Nanobody variants against a DUF2789 domain-containing protein

A helical glutamate stood out in the site on the target, a DUF2789 domain-containing protein from Pseudomonadota: both CDR1 and CDR3 of the starting nanobody converged on it. The structures and binding effects described here, however plausible, were computed and not measured.

Target sequence: MMIDGERNINMLFEQMGMDSDDASIEAFIQNHQLPQSVELSDAPFWSDSQRKFLKDEYHADAGWIEIIDELNTLLHKDAMDAQKLTK

Starting nanobody: EVQLVESGGGLVKPGGSLRLSCAASGRTFSSRAMAWFRQAPGKEREFVSAISSDGSTEYADSVKGRFTISRDNAKNSLYLQMNSLRAEDTAVYYCAANPPGLSSPEESLYVYWGQGTLVTVSS

Folding the sequences together gives this model.
Amino acid sequence: MMIDGERNINMLFEQMGMDSDDASIEAFIQNHQLPQSVELSDAPFWSDSQRKFLKDEYHADAGWIEIIDELNTLLHKDAMDAQKLTK
Amino acid sequence: EVQLVESGGGLVKPGGSLRLSCAASGRTFSSRAMAWFRQAPGKEREFVSAISSDGSTEYADSVKGRFTISRDNAKNSLYLQMNSLRAEDTAVYYCAANPPGLSSPEESLYVYWGQGTLVTVSS
């Protein structure tokens, strides 16, 4: 139903059944930082259906790939910053 | 995947002007909030200005009235017009992008960053 170029991170959160306003997304990202070794789809806070959605849409080459990659980057921001300080 | 490249930095005397540019790659520039951040020597990086996808702007108090952010979606370009420059404006200036849909001055929500362009304000 969605066309390419109109998808955004708010719609991703909505599709995953999460609060999707900007403030809720900001809070989620700040509170769910992942260690460098944990890939987005392996994170412990996803439900089974959320994990399946992330894996399925990423492999389908759908309009979600860029959004999912960017969420992954943001969820690893603290780990990346800490790595810079220790290296 | 977005690459950001800043240009336009240089040496300028107090009271002078510079215009910074940021060229962005990719097809989603128009859907992203864009921002300028800066980092002075020995200081933490700080927010300068942001422009949302709908054109709404925000400025740090220290630059209001002197700096103007703008965007040209047809050219995938972000600009910062800096007037009435002061020594404390000396810094490396970074272009940054949010994911589509977000609009926030919070540094941790910017997913792509340029390499920076140096602005030196000195007599």
């Amino acid at each position: 139903m969605m066309i390419d170029g109109e998808r955004n991170i708010n719609m991703l959160f909505e599709q995953m059944g999460m609060d999707s306003d900007d403030a809720s997304i900001e809070a989620f990202i700040q509170n769910h930082q992942l260690p460098q070794s944990v890939e987005l789809s392996d994170a412990p806070f996803w439900s089974d259906s959320q994990r399946k959605f992330l894996k399925d849409e990423y492999h389908a080459d759908a309009g979600w790939i860029e959004i999912i990659d960017e969420l992954n980057t943001l969820l690893h921001k603290d780990a990346m910053d800490a790595q810079k300080l220790t290296k | 995947e977005v690459q950001l490249v800043e240009s336009g930095g240089g040496l300028v005397k107090p009271g002078g002007s510079l215009r910074l540019s940021c060229a962005a790659s990719g097809r989603t520039f128009s859907s992203r909030a864009m921002a300028w951040f800066r980092q002075a020597p020995g200081k933490e990086r700080e927010f300068v200005s942001a422009i949302s996808s709908d054109g709404s702007t925000e400025y740090a108090d220290s630059v209001k009235g002197r700096f103007t952010i703008s965007r040209d979606n047809a050219k995938n370009s972000l600009y910062l017009q800096m007037n009435s420059l002061r020594a404390e404006d000396t810094a490396v200036y970074y272009c940054a992008a949010n994911p589509p849909g977000l609009s926030s001055p919070e540094e941790s929500l910017y997913v792509y960053w340029g390499q920076g362009t140096l602005v030196t304000v000195s007599s």

Numbering is sequential along each chain, with no antibody scheme. That glutamate, target E70, met binder R32, V111 and Y112, while CDR3 also covered nonpolar target residues including I9, I25, I29, I67 and L74. Each design was made from the best so far, the incumbent, and compared with it.

Design 1. The substitution was S to R at position 108 in CDR3, where serine only grazed target Q30, L74 and K77. The prediction was that this binder may well hold the target more avidly, and it became the incumbent. R108 formed a salt bridge with target D78, probably reaching a charge too distant for serine.

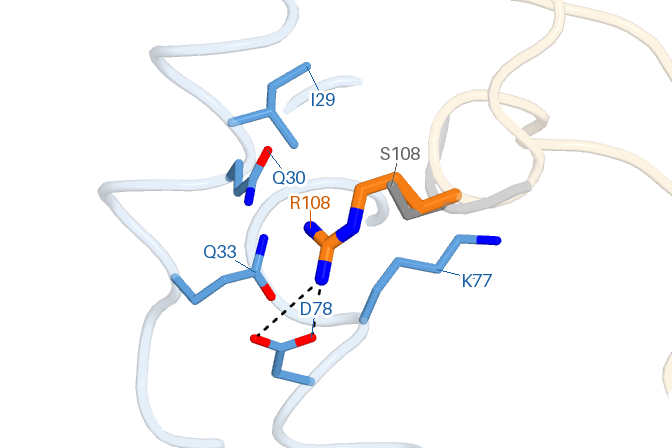
S to R at position 108, with the old side chain gray, the new one orange, and target Q30, K77 and D78 among the residues in blue. In every panel, a dashed line is a polar contact in that particular model; the text follows the consensus of the predictions, so the two can differ.

Design 2. E to N at position 106 replaced a CDR3 glutamate lying close to target E26. Predicted engagement of the target intensified, and the substitution was kept. N106 hydrogen-bonded to E26, which likely turned repulsion into attraction. Binder R108 also gained packing on target K77 and a salt bridge with D81, while binder S103 lost its backbone hydrogen bond to target D22.

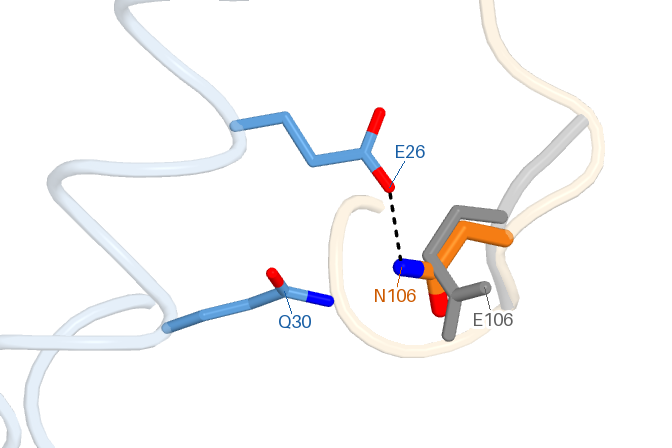
E to N at position 106, beside target E26 and Q30.

Design 3. G to Q at position 101 added a side chain where CDR3 skimmed target N8, I9, N10 and D22. The variant ranked below the incumbent as a predicted binder. Q101 packed against target N8, but the loop may have needed glycine's small size or backbone freedom more.

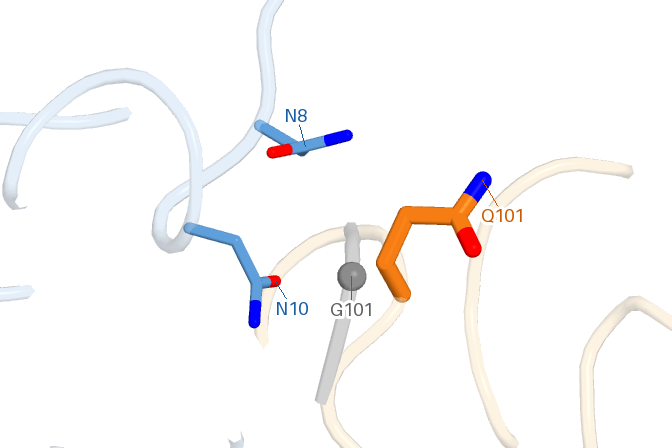
G to Q at position 101, beside target N8 and N10.

Design 4. R to Y at position 108 replaced the arginine that lay against target K77 and paired with D78 and D81. The computed binding call was a loss. Y108 contacted target Q30, Q33 and K77 and hydrogen-bonded to D78, but broader neutral contact apparently could not replace the salt bridges.

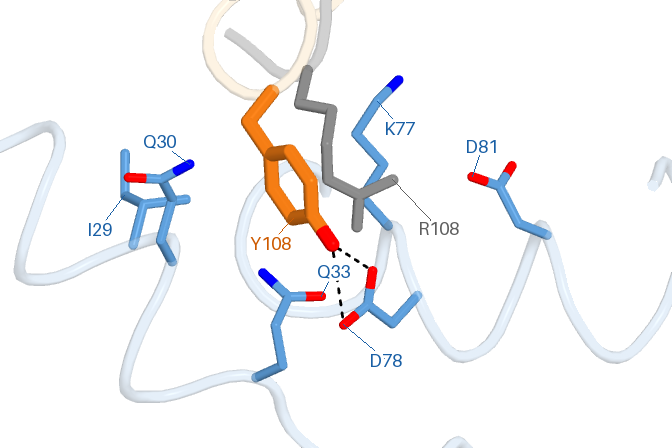
R to Y at position 108, with target Q30, Q33, K77, D78 and D81.

Design 5. This design combined P to V at position 99, P to L at 100, G to W at 101 and N to S at 106. Binder P99 had rested on target L74, P100 had contacted target N8, I9 and I67, G101 had skimmed the surface, and N106 had bonded to target E26. The set was flagged in prediction as far looser than the incumbent. No reliable binding arrangement emerged, and no single substitution could be blamed.

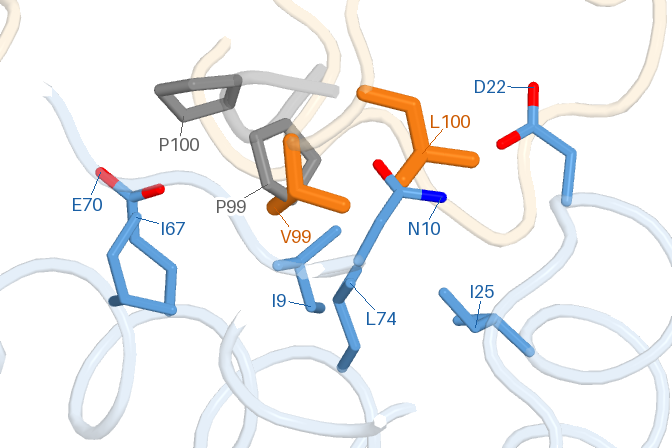
P to V at position 99 and P to L at 100, laid onto the earlier pose near target I9, I67 and L74.

Design 6. R to N at position 32 came with G to E at 101, L to Y at 102 and L to R at 109. Binder R32 had paired with target E66 and E70, and G101 had made only glancing contact. Binder L102 had covered target I9, D22 and I25, and L109 target E26 and I29. The variant was predicted to bind far less avidly. It could not be placed with confidence, so the cause remained unresolved.

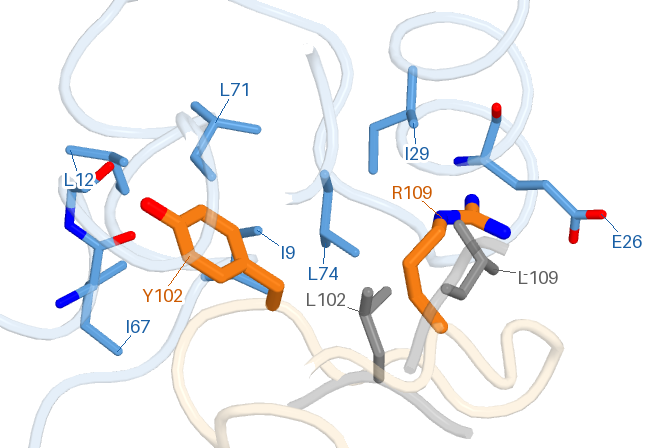
L to Y at position 102 and L to R at 109, laid onto the earlier pose near target I9, E26, I29 and L74.

Design 7. R to Y at position 32 changed only the CDR1 arginine bridging target E66 and E70. Modelled engagement waned sharply. Y32 hydrogen-bonded to E70 and the nanobody sat differently, suggesting that the positive charge had helped to orient it.

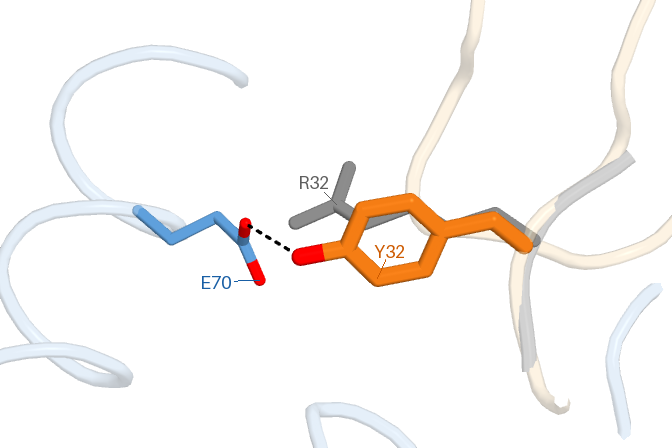
R to Y at position 32 beside target E70, with the old binder laid onto the new pose.

Design 8. R to Q at position 108 replaced the partner of target K77, D78 and D81. As a predicted binder, this variant ranked below the incumbent. Q108 offered only a hydrogen bond to D78. As with tyrosine, the missing charge was the likely cost.

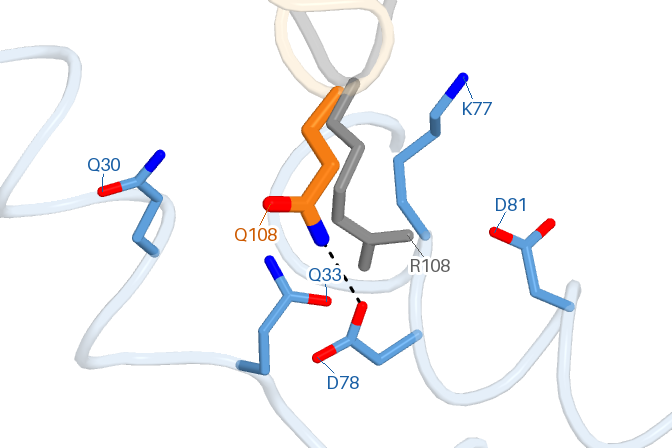
R to Q at position 108, with target K77, D78 and D81.

Design 9. G to E at position 101, now alone, altered the glycine that brushed target N8, I9, N10 and D22. The computed call was a large loss. E101 made little contact, binder P100 lost its backbone hydrogen bond with target I9 and its packing on I67, and binder L102 left target I9. A side chain here probably distorted the loop, and negative charge near D22 may have added to the penalty.

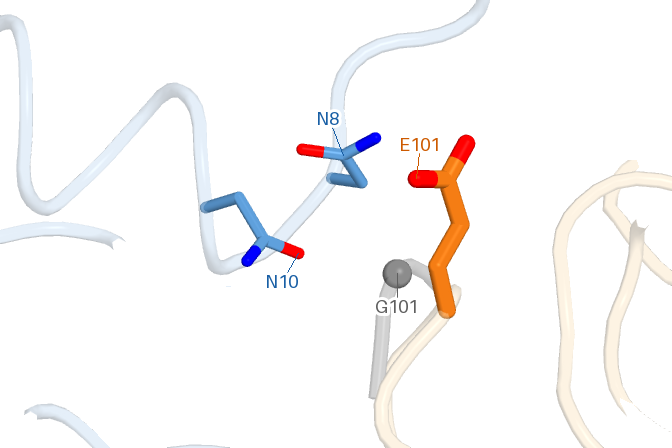
G to E at position 101, beside target N8 and N10.

Design 10. The substitutions were P to Q at position 100, L to N at 102, E to Q at 107 and Y to R at 112. Binder P100 and L102 had covered the patch around target I9, E107 had lacked a steady partner, and Y112 had packed against and hydrogen-bonded to target E70. The combination was flagged as probably looser in prediction. The pose shifted, with Q100 and N102 bonding to target D22 and R112 pairing with target E70. Contacts with target E26, I29 and K77 were lost, perhaps outweighing these gains, though the individual effects could not be separated.

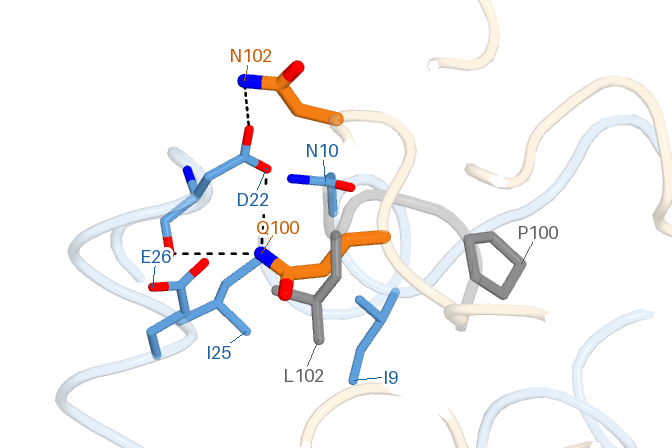
P to Q at position 100 and L to N at 102 near target I9, D22 and I25, with the old binder laid onto the new pose.

Design 11. This design combined N to G at position 98, P to L at 100, Y to F at 110 and V to L at 111. Binder N98 had lacked steady contact, P100 had met target N8, I9 and I67, the Y110 backbone had bonded to target K77, and V111 had touched target E70 and T73. Modelling suggested that it may well bind more avidly, and all four substitutions were carried forward. L100 kept proline's contacts, adding packing on target E66 and a backbone hydrogen bond to E70, while L111 reached target L74. Binder L102 left target I9, but L102, S103 and S104 gained hydrogen bonds to target N10, D22 and E26, respectively. Fuller packing and a resettled loop plausibly helped, although no substitution was tested alone.

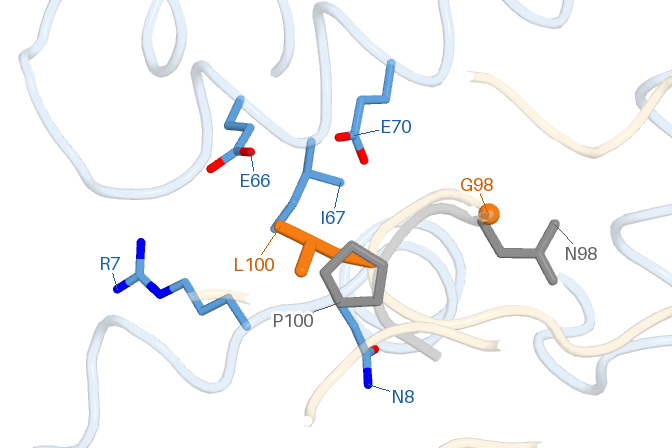
P to L at position 100 and N to G at 98, with target N8, E66, I67 and E70.

Design 12. P to K at position 99 replaced the CDR3 proline now resting on target E70 and L74. Predicted engagement waned steeply. No dependable pose was found, but a long, charged side chain may have suited neither the loop's shape nor the nonpolar L74.

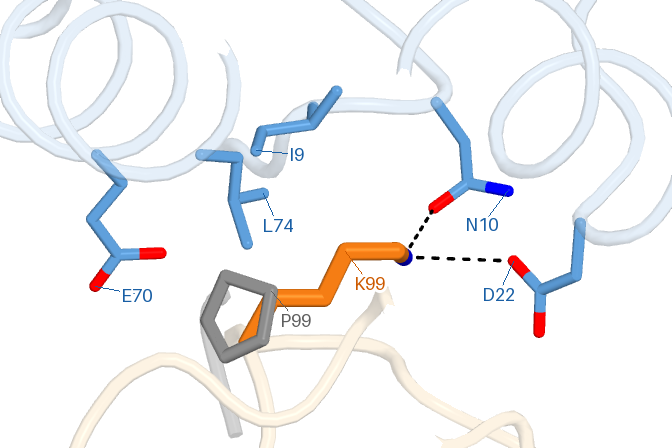
P to K at position 99, with target I9, E70 and L74.

Design 13. R to G at position 32 removed the side chain paired with target E66 and E70. The variant ranked far below the incumbent in expected binding. G32 made no lasting contact, and a new salt bridge from binder R27 to target E70 apparently failed to compensate.

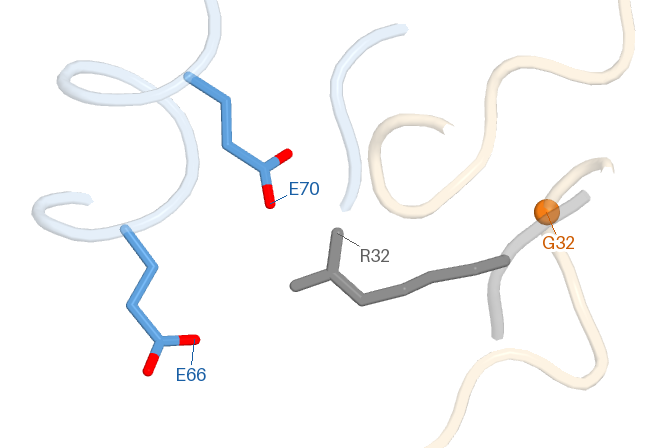
R to G at position 32, beside target E66 and E70.

Design 14. P to N at position 99 put a small amide where proline met target E70 and L74. The predicted binding call was a loss. N99 kept only the L74 contact, and the binder lost hydrogen bonds to target N10 and D22 and the salt bridge with D81. These scattered effects suggested that proline's rigidity organized CDR3.

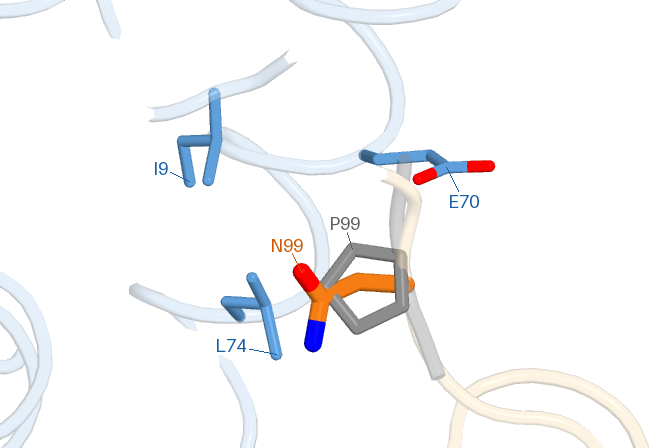
P to N at position 99, with target I9, E70 and L74.

Design 15. L to M at position 111 exchanged the leucine lying against target E70, T73 and L74. Its modelled binding was flagged as probably looser than the incumbent's. M111 retained E70 and T73 but not L74, so branched leucine likely fitted this helix face better.

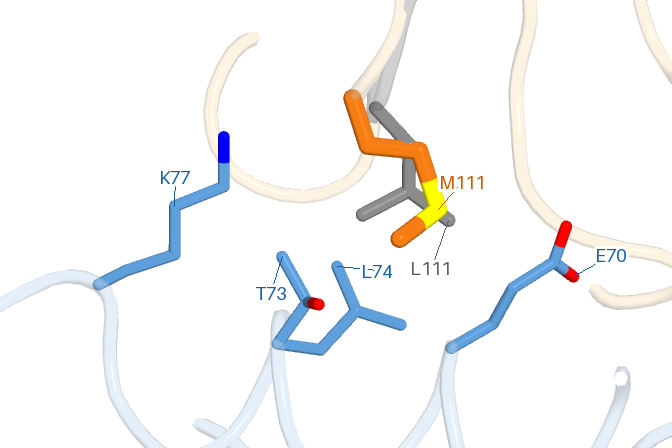
L to M at position 111, with target E70, T73 and L74.

Design 16. L to T at position 102 shortened a residue that covered target D22 and I25 and bonded through its backbone to N10. This binder was expected to hold the target far less avidly. T102 kept the backbone bond, touched target I9 and hydrogen-bonded to D22, but left I25, and binder R108 lost target D81. Reduced nonpolar coverage was a likely cause.

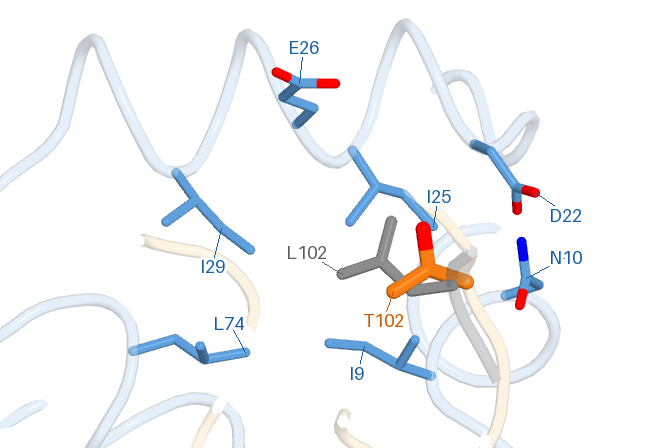
L to T at position 102, with target I9, N10, D22 and I25.

Design 17. Y to N at position 112 replaced the tyrosine that lay against and hydrogen-bonded to target E70. Computed engagement waned greatly. N112 had no stable contact, presumably being too short to reach.

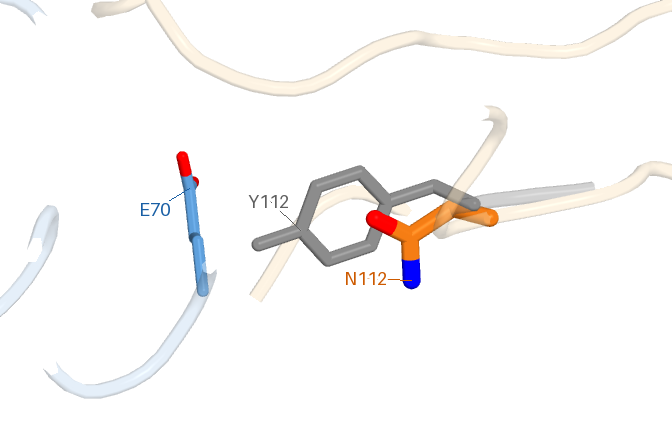
Y to N at position 112, beside target E70.

Design 18. S to N at position 103 changed a residue whose backbone bonded to target D22. The variant ranked alongside the incumbent in predicted binding and was not adopted. N103 kept the bond, probably because it did not depend on the side chain.

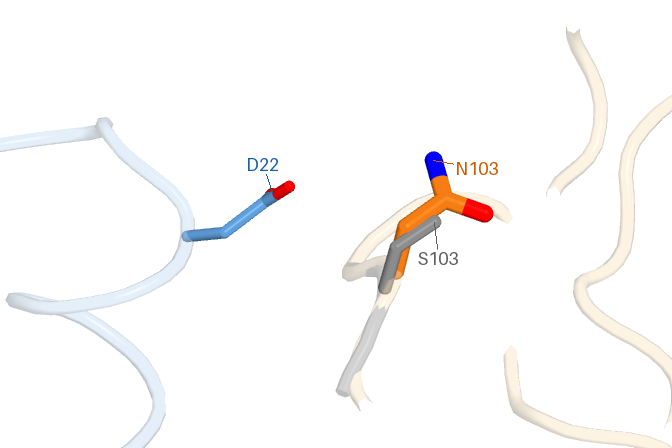
S to N at position 103, beside target D22.

Design 11 was the best overall and was predicted to bind far better than the start, with a confidently modelled interface. Its new residues were G98, L100, N106, R108, F110 and L111.

Final nanobody: EVQLVESGGGLVKPGGSLRLSCAASGRTFSSRAMAWFRQAPGKEREFVSAISSDGSTEYADSVKGRFTISRDNAKNSLYLQMNSLRAEDTAVYYCAAGPLGLSSPNERLFLYWGQGTLVTVSS

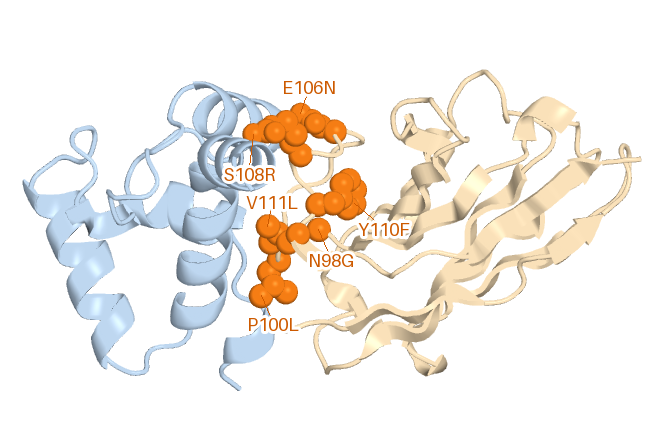
The whole final complex, with the target pale blue, the binder pale orange and the side chains that differ from the start as orange spheres.

The predictions favored a binder that met this target's acidic residues with positive charge: R32 for target E66 and E70, and R108 for target D78 and D81. Beside target E26, they preferred neutral asparagine to glutamate at binder position 106. They also favored proline at 99, glycine at 101, leucine at 102 against target I25, leucine at 111 against target L74, and tyrosine at 112 against target E70. Leucine at 100 was supported only within a combination, and position 103 accepted serine or asparagine. The changes to avoid were neutral replacements for either arginine, a side chain at 101, and polar replacements for P99 or L102 or a short one for Y112. New hydrogen bonds did not make up for lost salt bridges or nonpolar packing in these predictions.